# Designing an antibody Fv against Homologous-pairing protein 2 winged helix domain-containing protein

Target: MADSQANSVPRQPGEPPPEQVYAEMNPCEPYSVSNIVDTFEDTSRWTVQRRLNTLVEDGKISKKKHGENRVSYWIPK

Starting Fv, with VH and VL each numbered sequentially: VH: QVQLLESGAVLARPGTSVKISCKASGFTFTNFEMHWVKQRPGQGLEWIGGNIGDDGETMYDPKFQGRVTITADTSTSTVFMELSSLRSEDTAVYYCARNTSGNLRYWGQGTLVTVSS VL: DIQMTQSPSSLSASVGDRVTITCKASQDIYNLLSWYQQKPEKAPKSLIYYADNLADGVPSRFSGSGSGTDYTLTISSLQPEDFATYYCLQNFGDPFTFGGGTKVEIK

A model of the two together, with the target as the first chain:
């Protein structure tokens, strides 16, 4: 039996690739995970956070921890 | 120096639960994803689920949904995996691994769970 | 789920041979693919991440390539210590899925 909520999403991960997350960011503006999640109606925090981590490692965005549980991401100049 | 130290081997009966741990040292626990990977004897690797240390988000393979719970204790830098309603096919080595940018770079030594009726 | 078809399932080769292992994804995974080496009774070891980045401490004879759905691990000159099982992993989609593995035996 197909999972009713999971089956409405394509069998693929279905969530935005890193480039699509990047496209939602304005240069030099700080974003939290929640800020990015709110731009995608169907995307989980899990997925968005992993995309942001990938973009950081790929050098396309920067990350700063402001404390134990606050993190900002931005496209540097 | 980064280390992931897993808890000891477990012998369990079908229908019961097991909770195993993975203690991280040599880094700040909240900066990474922690994942659990299963390997049955003589077989390949299978992802179970993961936990993002920054805000505690978790995700599980649907095959384990309802039976697995991954939690973390940031004060002790320890991740736990609890698997319930154990079956004989749950007999396996369970690895914890730290993921950074899509790379499971550091692995624990594995915890053997044996389920016997 | 994204299916990862890894081939071959096993191979035998001589020291010095060029070895190629492939993984094919059932959909685009946007280079979110990594390769691991596992020796008997040991935890897996990271070789390649993000399709073509060599992990620290991994010999340069290992390389990764590919995009879209088709990815390749290459060992340019096989060495005796490369006897192991190799796995690919996609971490684009949930659940993460491994390829079935490739056992490499040295003649």

Every structure and outcome here comes from computational prediction of the interface, not from measurement.

## Step 1: VL Tyr30 to Leu

Problem: True or false: VL Tyr30 to Leu would boost affinity for the target.

Solution: False; predicted affinity goes down. The tyrosine rests against target Pro17, whereas the leucine variant cannot be placed reliably. Aromatic rings stack well on proline, which may be what leucine lacks. The starting Fv remains the working design.

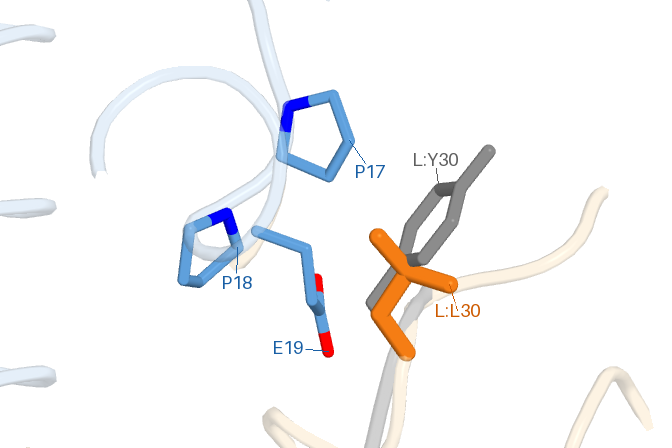
VL Tyr30 (gray) to Leu (orange), laid onto the earlier pose, with target Pro17, Pro18 and Glu19 (blue). Here and below, any dashes link polar atoms that lie close in one sampled model; only those that persist from model to model count as bonds in the text.

## Step 2: VH Ile52 to Tyr, VL Gly93 to Glu

Problem: Does this pair leave binding better or worse than in the working design?

Solution: Far worse, by prediction, with no dependable pose. VH Ile52 fits against target Trp46 and Gln49, where a bulky ring may not fit. VL Gly93 has no steady contact, but either edit could be responsible.

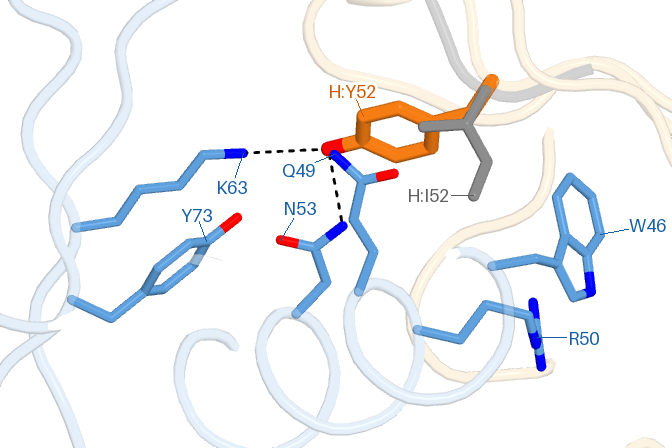
VH Ile52 to Tyr near target Trp46, Gln49 and Arg50.

## Step 3: VH Asn31 to Gln, VL Tyr30 to Arg

Problem: Do these two edits weaken binding?

Solution: Yes, the prediction says they do. VH position 31 only grazes target Lys63 before and after, and VL Arg30 still lies against target Pro17. Losing the ring may matter, though the contacts show no clear cause.

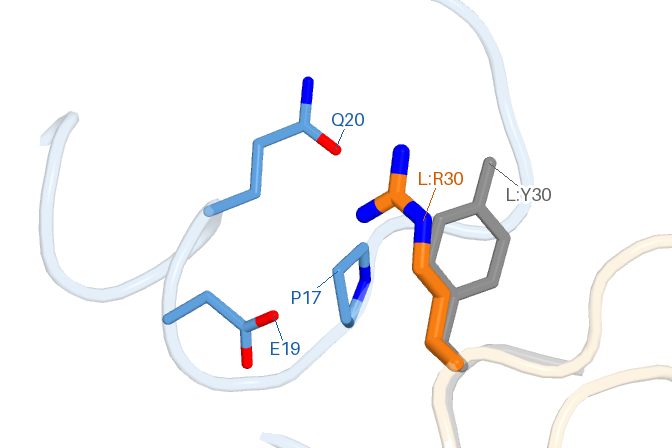
VL Tyr30 to Arg near target Pro17, Glu19 and Gln20, with the old binder laid onto the new pose.

## Step 4: VH His35 to Arg, VL Phe96 to Tyr

Problem: Does this variant hold on to the target more tightly?

Solution: Seemingly not; its predicted grip loosens sharply, and its placement is uncertain. VH His35 normally sits against target Trp46, and VL Phe96 against target Arg50. A long, charged arginine or an added hydroxyl could disturb this patch.

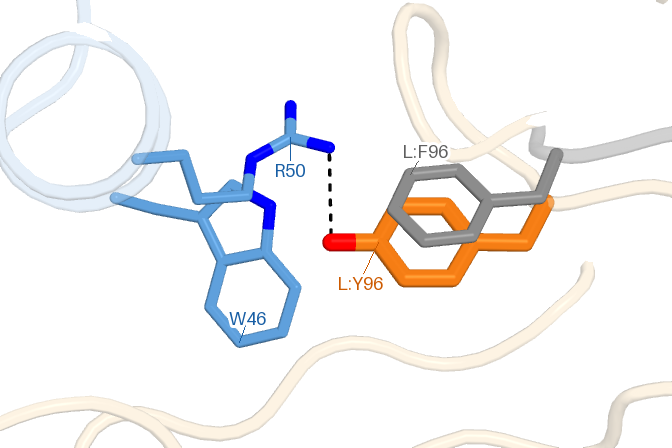
VL Phe96 to Tyr beside target Trp46 and Arg50.

## Step 5: VH Asp54 to Met, VL Gly93 to Leu

Problem: True or false: these edits would raise affinity.

Solution: False; computed affinity falls, and no trustworthy pose emerges. Neutral methionine cannot keep the salt bridge from VH Asp54 to target Lys65. Leucine may also restrict the loop at VL Gly93, so the blame cannot be assigned.

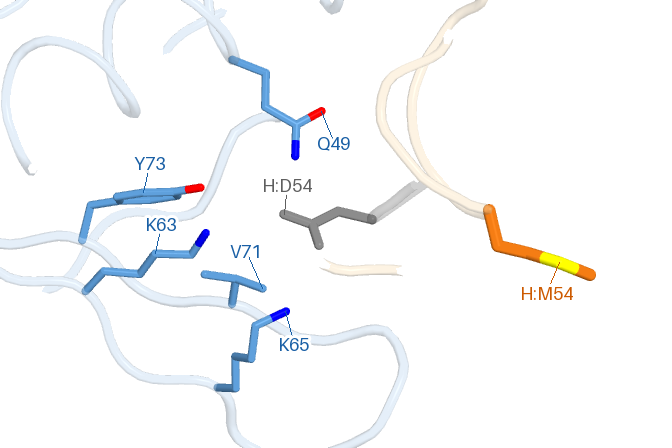
VH Asp54 to Met, laid onto the earlier pose, near target Lys63, Lys65 and Tyr73.

## Step 6: VH Ile52 to Lys, VH Glu57 to Val, VL Leu32 to Thr

Problem: Is binding better or worse with these three edits?

Solution: Far worse in the model, which finds no convincing pose. Lysine puts a charge where VH Ile52 meets target Trp46, and valine cannot form VH Glu57's salt bridge to target Arg45. Threonine shortens VL Leu32, which touches target Pro18. Any of these might contribute.

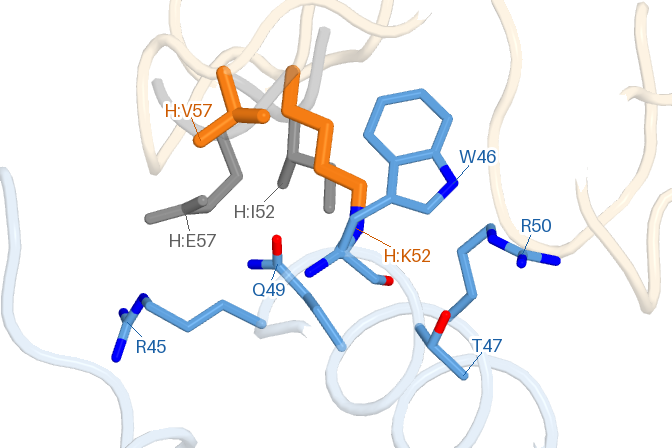
VH Ile52 to Lys and VH Glu57 to Val near target Arg45, Trp46 and Gln49.

## Step 7: VL Phe96 to Tyr

Problem: Does this edit alone weaken binding?

Solution: Yes, predicted binding is much weaker, and the pose is unresolved. The ring at VL Phe96 lies against target Arg50, apparently with little tolerance for a hydroxyl. This edit could by itself account for the loss in step 4.

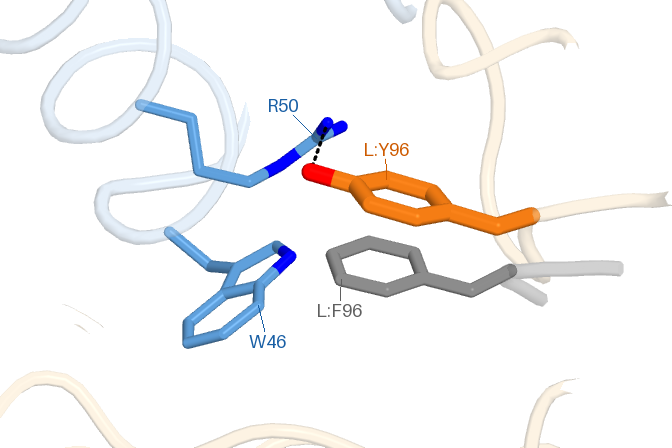
VL Phe96 to Tyr with target Trp46 and Arg50.

## Step 8: VL Tyr49 to Asn

Problem: Does the VL Asn49 variant grip the target more tightly?

Solution: Seemingly not; its modelled grip stays similar. Neither side chain at this framework position makes steady contact with the target. The working design keeps its tyrosine.

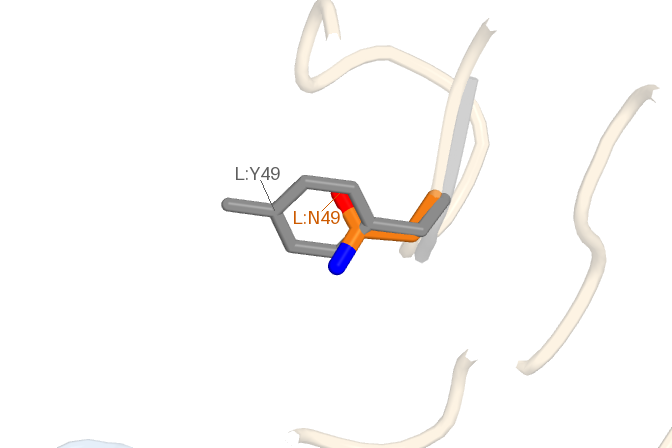
VL Tyr49 to Asn, with the old binder laid onto the new pose and no target residue close enough to draw.

## Step 9: VL Gln27 to Asn, VL Tyr30 to Asp

Problem: True or false: this pair would improve affinity.

Solution: False; expected affinity drops. VL Asn27 gains only a glancing touch of target Gln12. VL Asp30 still meets target Pro17 but brings a negative charge close to target Glu19. Repulsion may add to the cost of losing the ring.

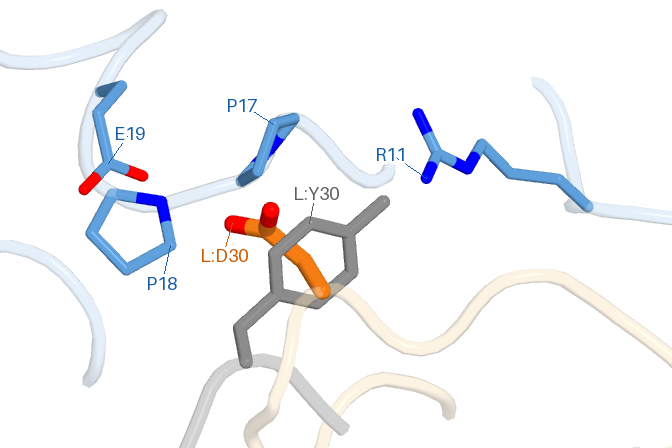
VL Tyr30 to Asp near target Arg11, Pro17 and Glu19.

## Step 10: VH Asn51 to Trp, VL Gln27 to Thr, VL Asp94 to Lys

Problem: With these edits, does the Fv bind the target better or worse than the working design does?

Solution: Worse, as computed. VL Asp94 hydrogen-bonds to target Trp46 and pairs with target Arg50; lysine instead leans on Trp46 and pairs with target Glu15. The other two new side chains make no steady contact. VH Glu33 gains a salt bridge to target Arg50, but VH His35 loses target Trp46 and VH Glu57 loses target Arg45. The trade appears unfavorable overall.

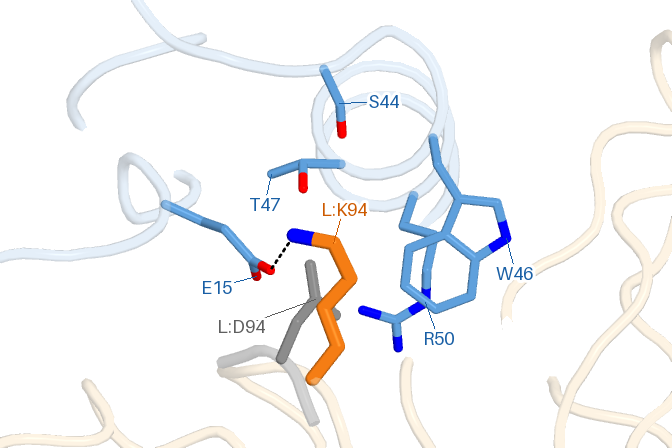
VL Asp94 to Lys among target Glu15, Trp46 and Arg50.

## Step 11: VL Gly93 to Pro

Problem: Does proline here weaken binding?

Solution: Yes, according to the prediction, which leaves the pose in doubt. VL Gly93 has no steady contact, but its neighbors on both sides bond to the target. Proline, like the glutamate and leucine tried earlier, may disfavor a loop shape that glycine allows.

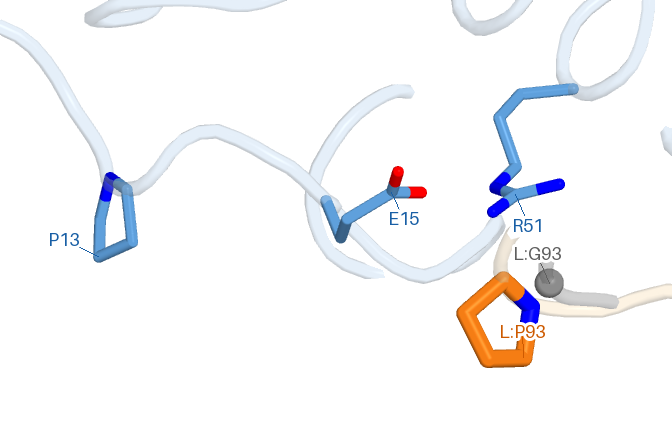
VL Gly93 to Pro near target Pro13, Glu15 and Arg51.

## Step 12: VH Asp55 to Ser, VH Glu57 to Asp, VL Phe96 to Tyr

Problem: Does this variant hold the target more firmly?

Solution: Seemingly not; the computed grip loosens, with no reliable placement. VH Asp55 only brushes target Gln49, and a shorter acid at VH position 57 may reach target Arg45 and Trp46 less well. VL Tyr96 is already costly alone, so the VH edits are hard to judge.

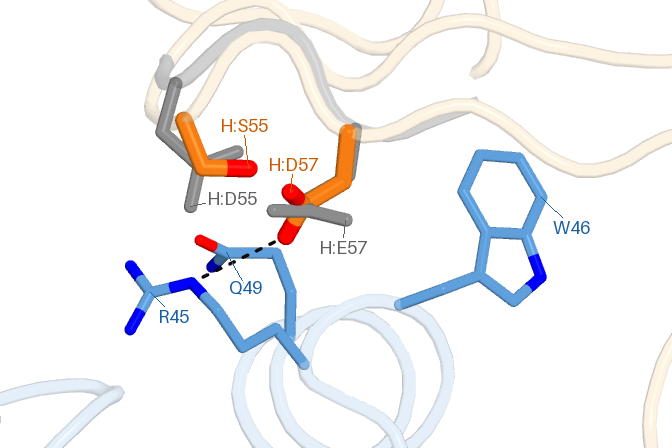
VH Glu57 to Asp and VH Asp55 to Ser near target Arg45, Trp46 and Gln49.

## Step 13: VL Phe92 to Tyr

Problem: True or false: this edit would boost affinity.

Solution: True, predicted affinity goes up. Tyrosine keeps phenylalanine's packing against target Pro17 and Arg51 and its backbone hydrogen bonds to target Arg50 and Arg51. It adds packing and a hydrogen bond at the backbone of target Gly14, while VL Gln27 gains a bond to the backbone of target Pro13. Anchoring this target loop probably helps. This becomes the working design.

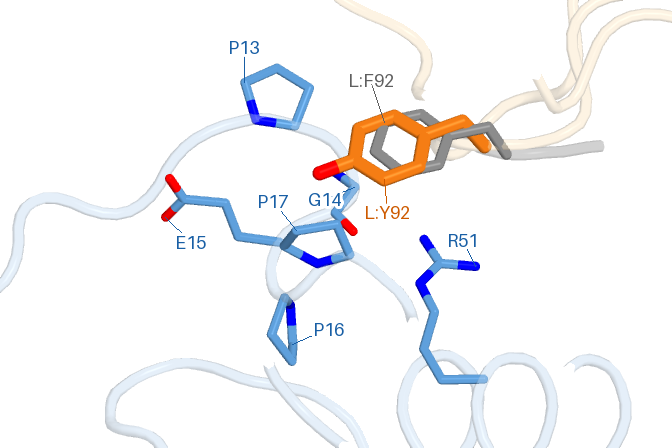
VL Phe92 to Tyr near target Gly14, Pro17 and Arg51.

## Step 14: VH Glu57 to Tyr, VL Tyr92 to His, VL Asp94 to Gln

Problem: Is this variant better or worse at binding than the working design?

Solution: Worse, in the prediction, and the pose shifts. VH Tyr57 trades the salt bridge to target Arg45 for contact with target Arg45, Trp46 and Gln49. VL His92 bonds to target Glu15 but gives up target Gly14, Pro17, Arg50 and Arg51. VL Gln94 still touches target Trp46 but loses the hydrogen bond there and the salt bridge to Arg50. The VL losses plausibly outweigh the gains.

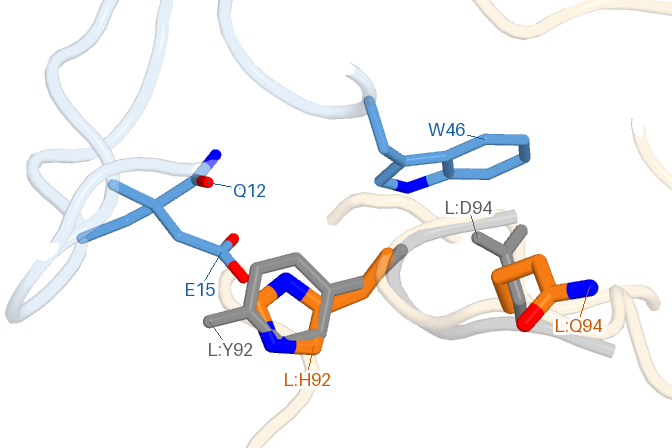
VL Tyr92 to His and VL Asp94 to Gln near target Gln12, Glu15 and Trp46, with the old binder laid onto the new pose.

## Step 15: VH Ile52 to Asp, VH Glu57 to Gln, VH Ser101 to Tyr

Problem: Do these edits weaken binding?

Solution: Yes, modelled binding is far weaker, and no credible pose is found. Aspartate puts a charge at VH Ile52's contact with target Trp46, and glutamine removes the charge facing target Arg45. Tyrosine adds bulk where VH Ser101 skims the target's own Glu57. Every variant replacing VH Ile52 fares very poorly, though none tests it alone.

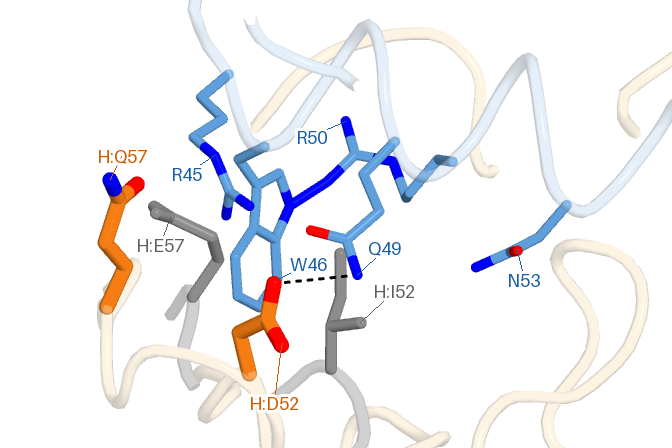
VH Ile52 to Asp and VH Glu57 to Gln near target Arg45, Trp46 and Gln49.

## Step 16: VH Asp54 to Glu, VL Gln27 to Glu, VL Tyr92 to Arg

Problem: Does this variant hold on more tightly?

Solution: Seemingly yes, by prediction. The longer VH Glu54 pairs with target Lys63 as well as Lys65, while VL Glu27 lets go of target Pro13. VL Arg92 gives up the ring's packing but bonds to the backbone of target Glu15 and keeps a backbone bond to target Arg51. Target Arg50 loses its bonds to VL Asn91 and Asp94 and gains a salt bridge to VH Glu33. No single edit can take the credit, and all three enter the working design.

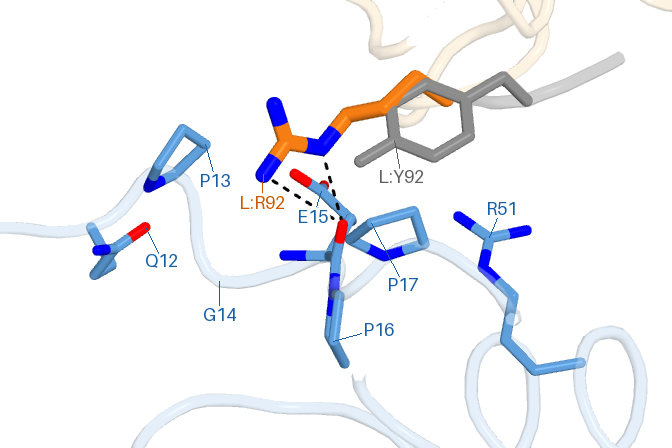
VL Tyr92 to Arg near target Gly14, Glu15 and Arg51.

## Step 17: VH Glu57 to Leu, VL Asn91 to Asp

Problem: True or false: this pair would increase affinity.

Solution: True, computed affinity rises. VH Leu57 forfeits the salt bridge to target Arg45 but packs against target Arg45, Trp46 and Gln49, a surface with room for nonpolar contact. VL Asp91 turns a faint touch of target Arg50 into a salt bridge. Either could drive the gain, and both join the working design.

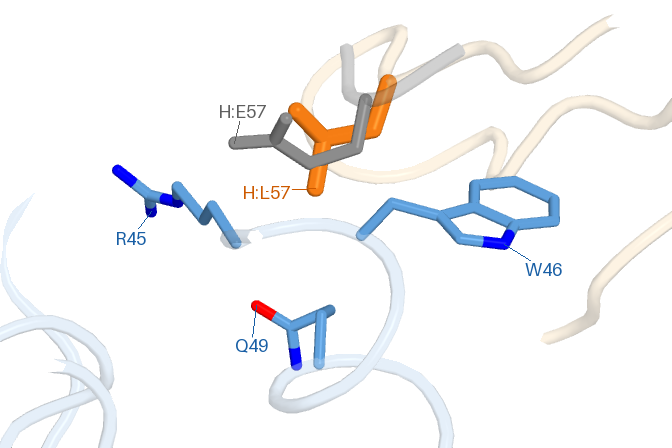
VH Glu57 to Leu beside target Arg45, Trp46 and Gln49.

## Step 18: VL Arg92 to Tyr

Problem: Does restoring tyrosine leave binding better or worse?

Solution: Worse, the model says. VL Arg92 now bonds to the backbones of target Gly14 and Glu15. Tyrosine keeps the Glu15 bond and regains ring packing, and VL Asp94 pairs with target Arg50 again. However, the Gly14 bond goes, VL Leu32 leaves target Pro17, and VL Asp94 loses its backbone bond to target Glu15. The contacts do not settle the cause, but arginine may hold this loop better. It stays.

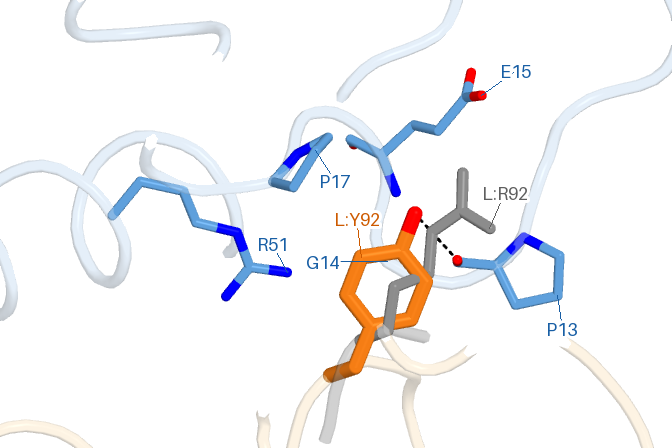
VL Arg92 to Tyr near target Gly14, Glu15, Pro17 and Arg51.

## The final design

The best design comes from step 17, with a confidently modelled interface and far better predicted binding than the start. It carries VH Asp54 to Glu, VH Glu57 to Leu, VL Gln27 to Glu, VL Asn91 to Asp and VL Phe92 to Arg.

Final sequence: VH: QVQLLESGAVLARPGTSVKISCKASGFTFTNFEMHWVKQRPGQGLEWIGGNIGEDGLTMYDPKFQGRVTITADTSTSTVFMELSSLRSEDTAVYYCARNTSGNLRYWGQGTLVTVSS VL: DIQMTQSPSSLSASVGDRVTITCKASEDIYNLLSWYQQKPEKAPKSLIYYADNLADGVPSRFSGSGSGTDYTLTISSLQPEDFATYYCLQDRGDPFTFGGGTKVEIK

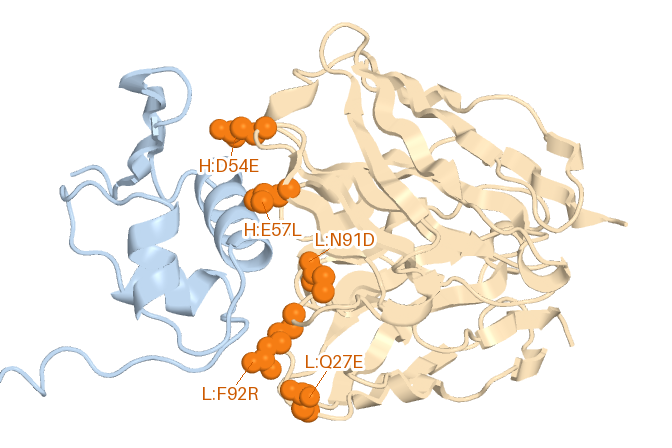
The final complex, with the target pale blue, the binder pale orange and side chains that differ from the start as orange spheres.

## What this target wants from a binder

The predictions favor a snug, largely nonpolar surround for target Trp46, supplied by VH His35, Ile52, Leu57 and Met59. At target Arg50 they favor acids at VH Glu33 and VL Asp91, beside the plain ring of VL Phe96. VL Asp94 hydrogen-bonds to target Trp46 and Thr47, and VH Ser101 to target Glu57 and Asp58.

Along the target's proline-rich stretch, they favor VL Tyr30 and Leu32 against Pro17 and Pro18. VL position 92 benefits from a long hydrogen-bond donor reaching the backbone of target Gly14 and Glu15, with arginine ahead of tyrosine in the final setting.

The clearest edits to avoid are tyrosine at VL 96, leucine at VL 30 and proline at VL 93. On the less certain evidence of combined edits, the predictions also disfavor charge or bulk at VH 52, other replacements of VL Tyr30 or Gly93, and loss of the acid at VL 94.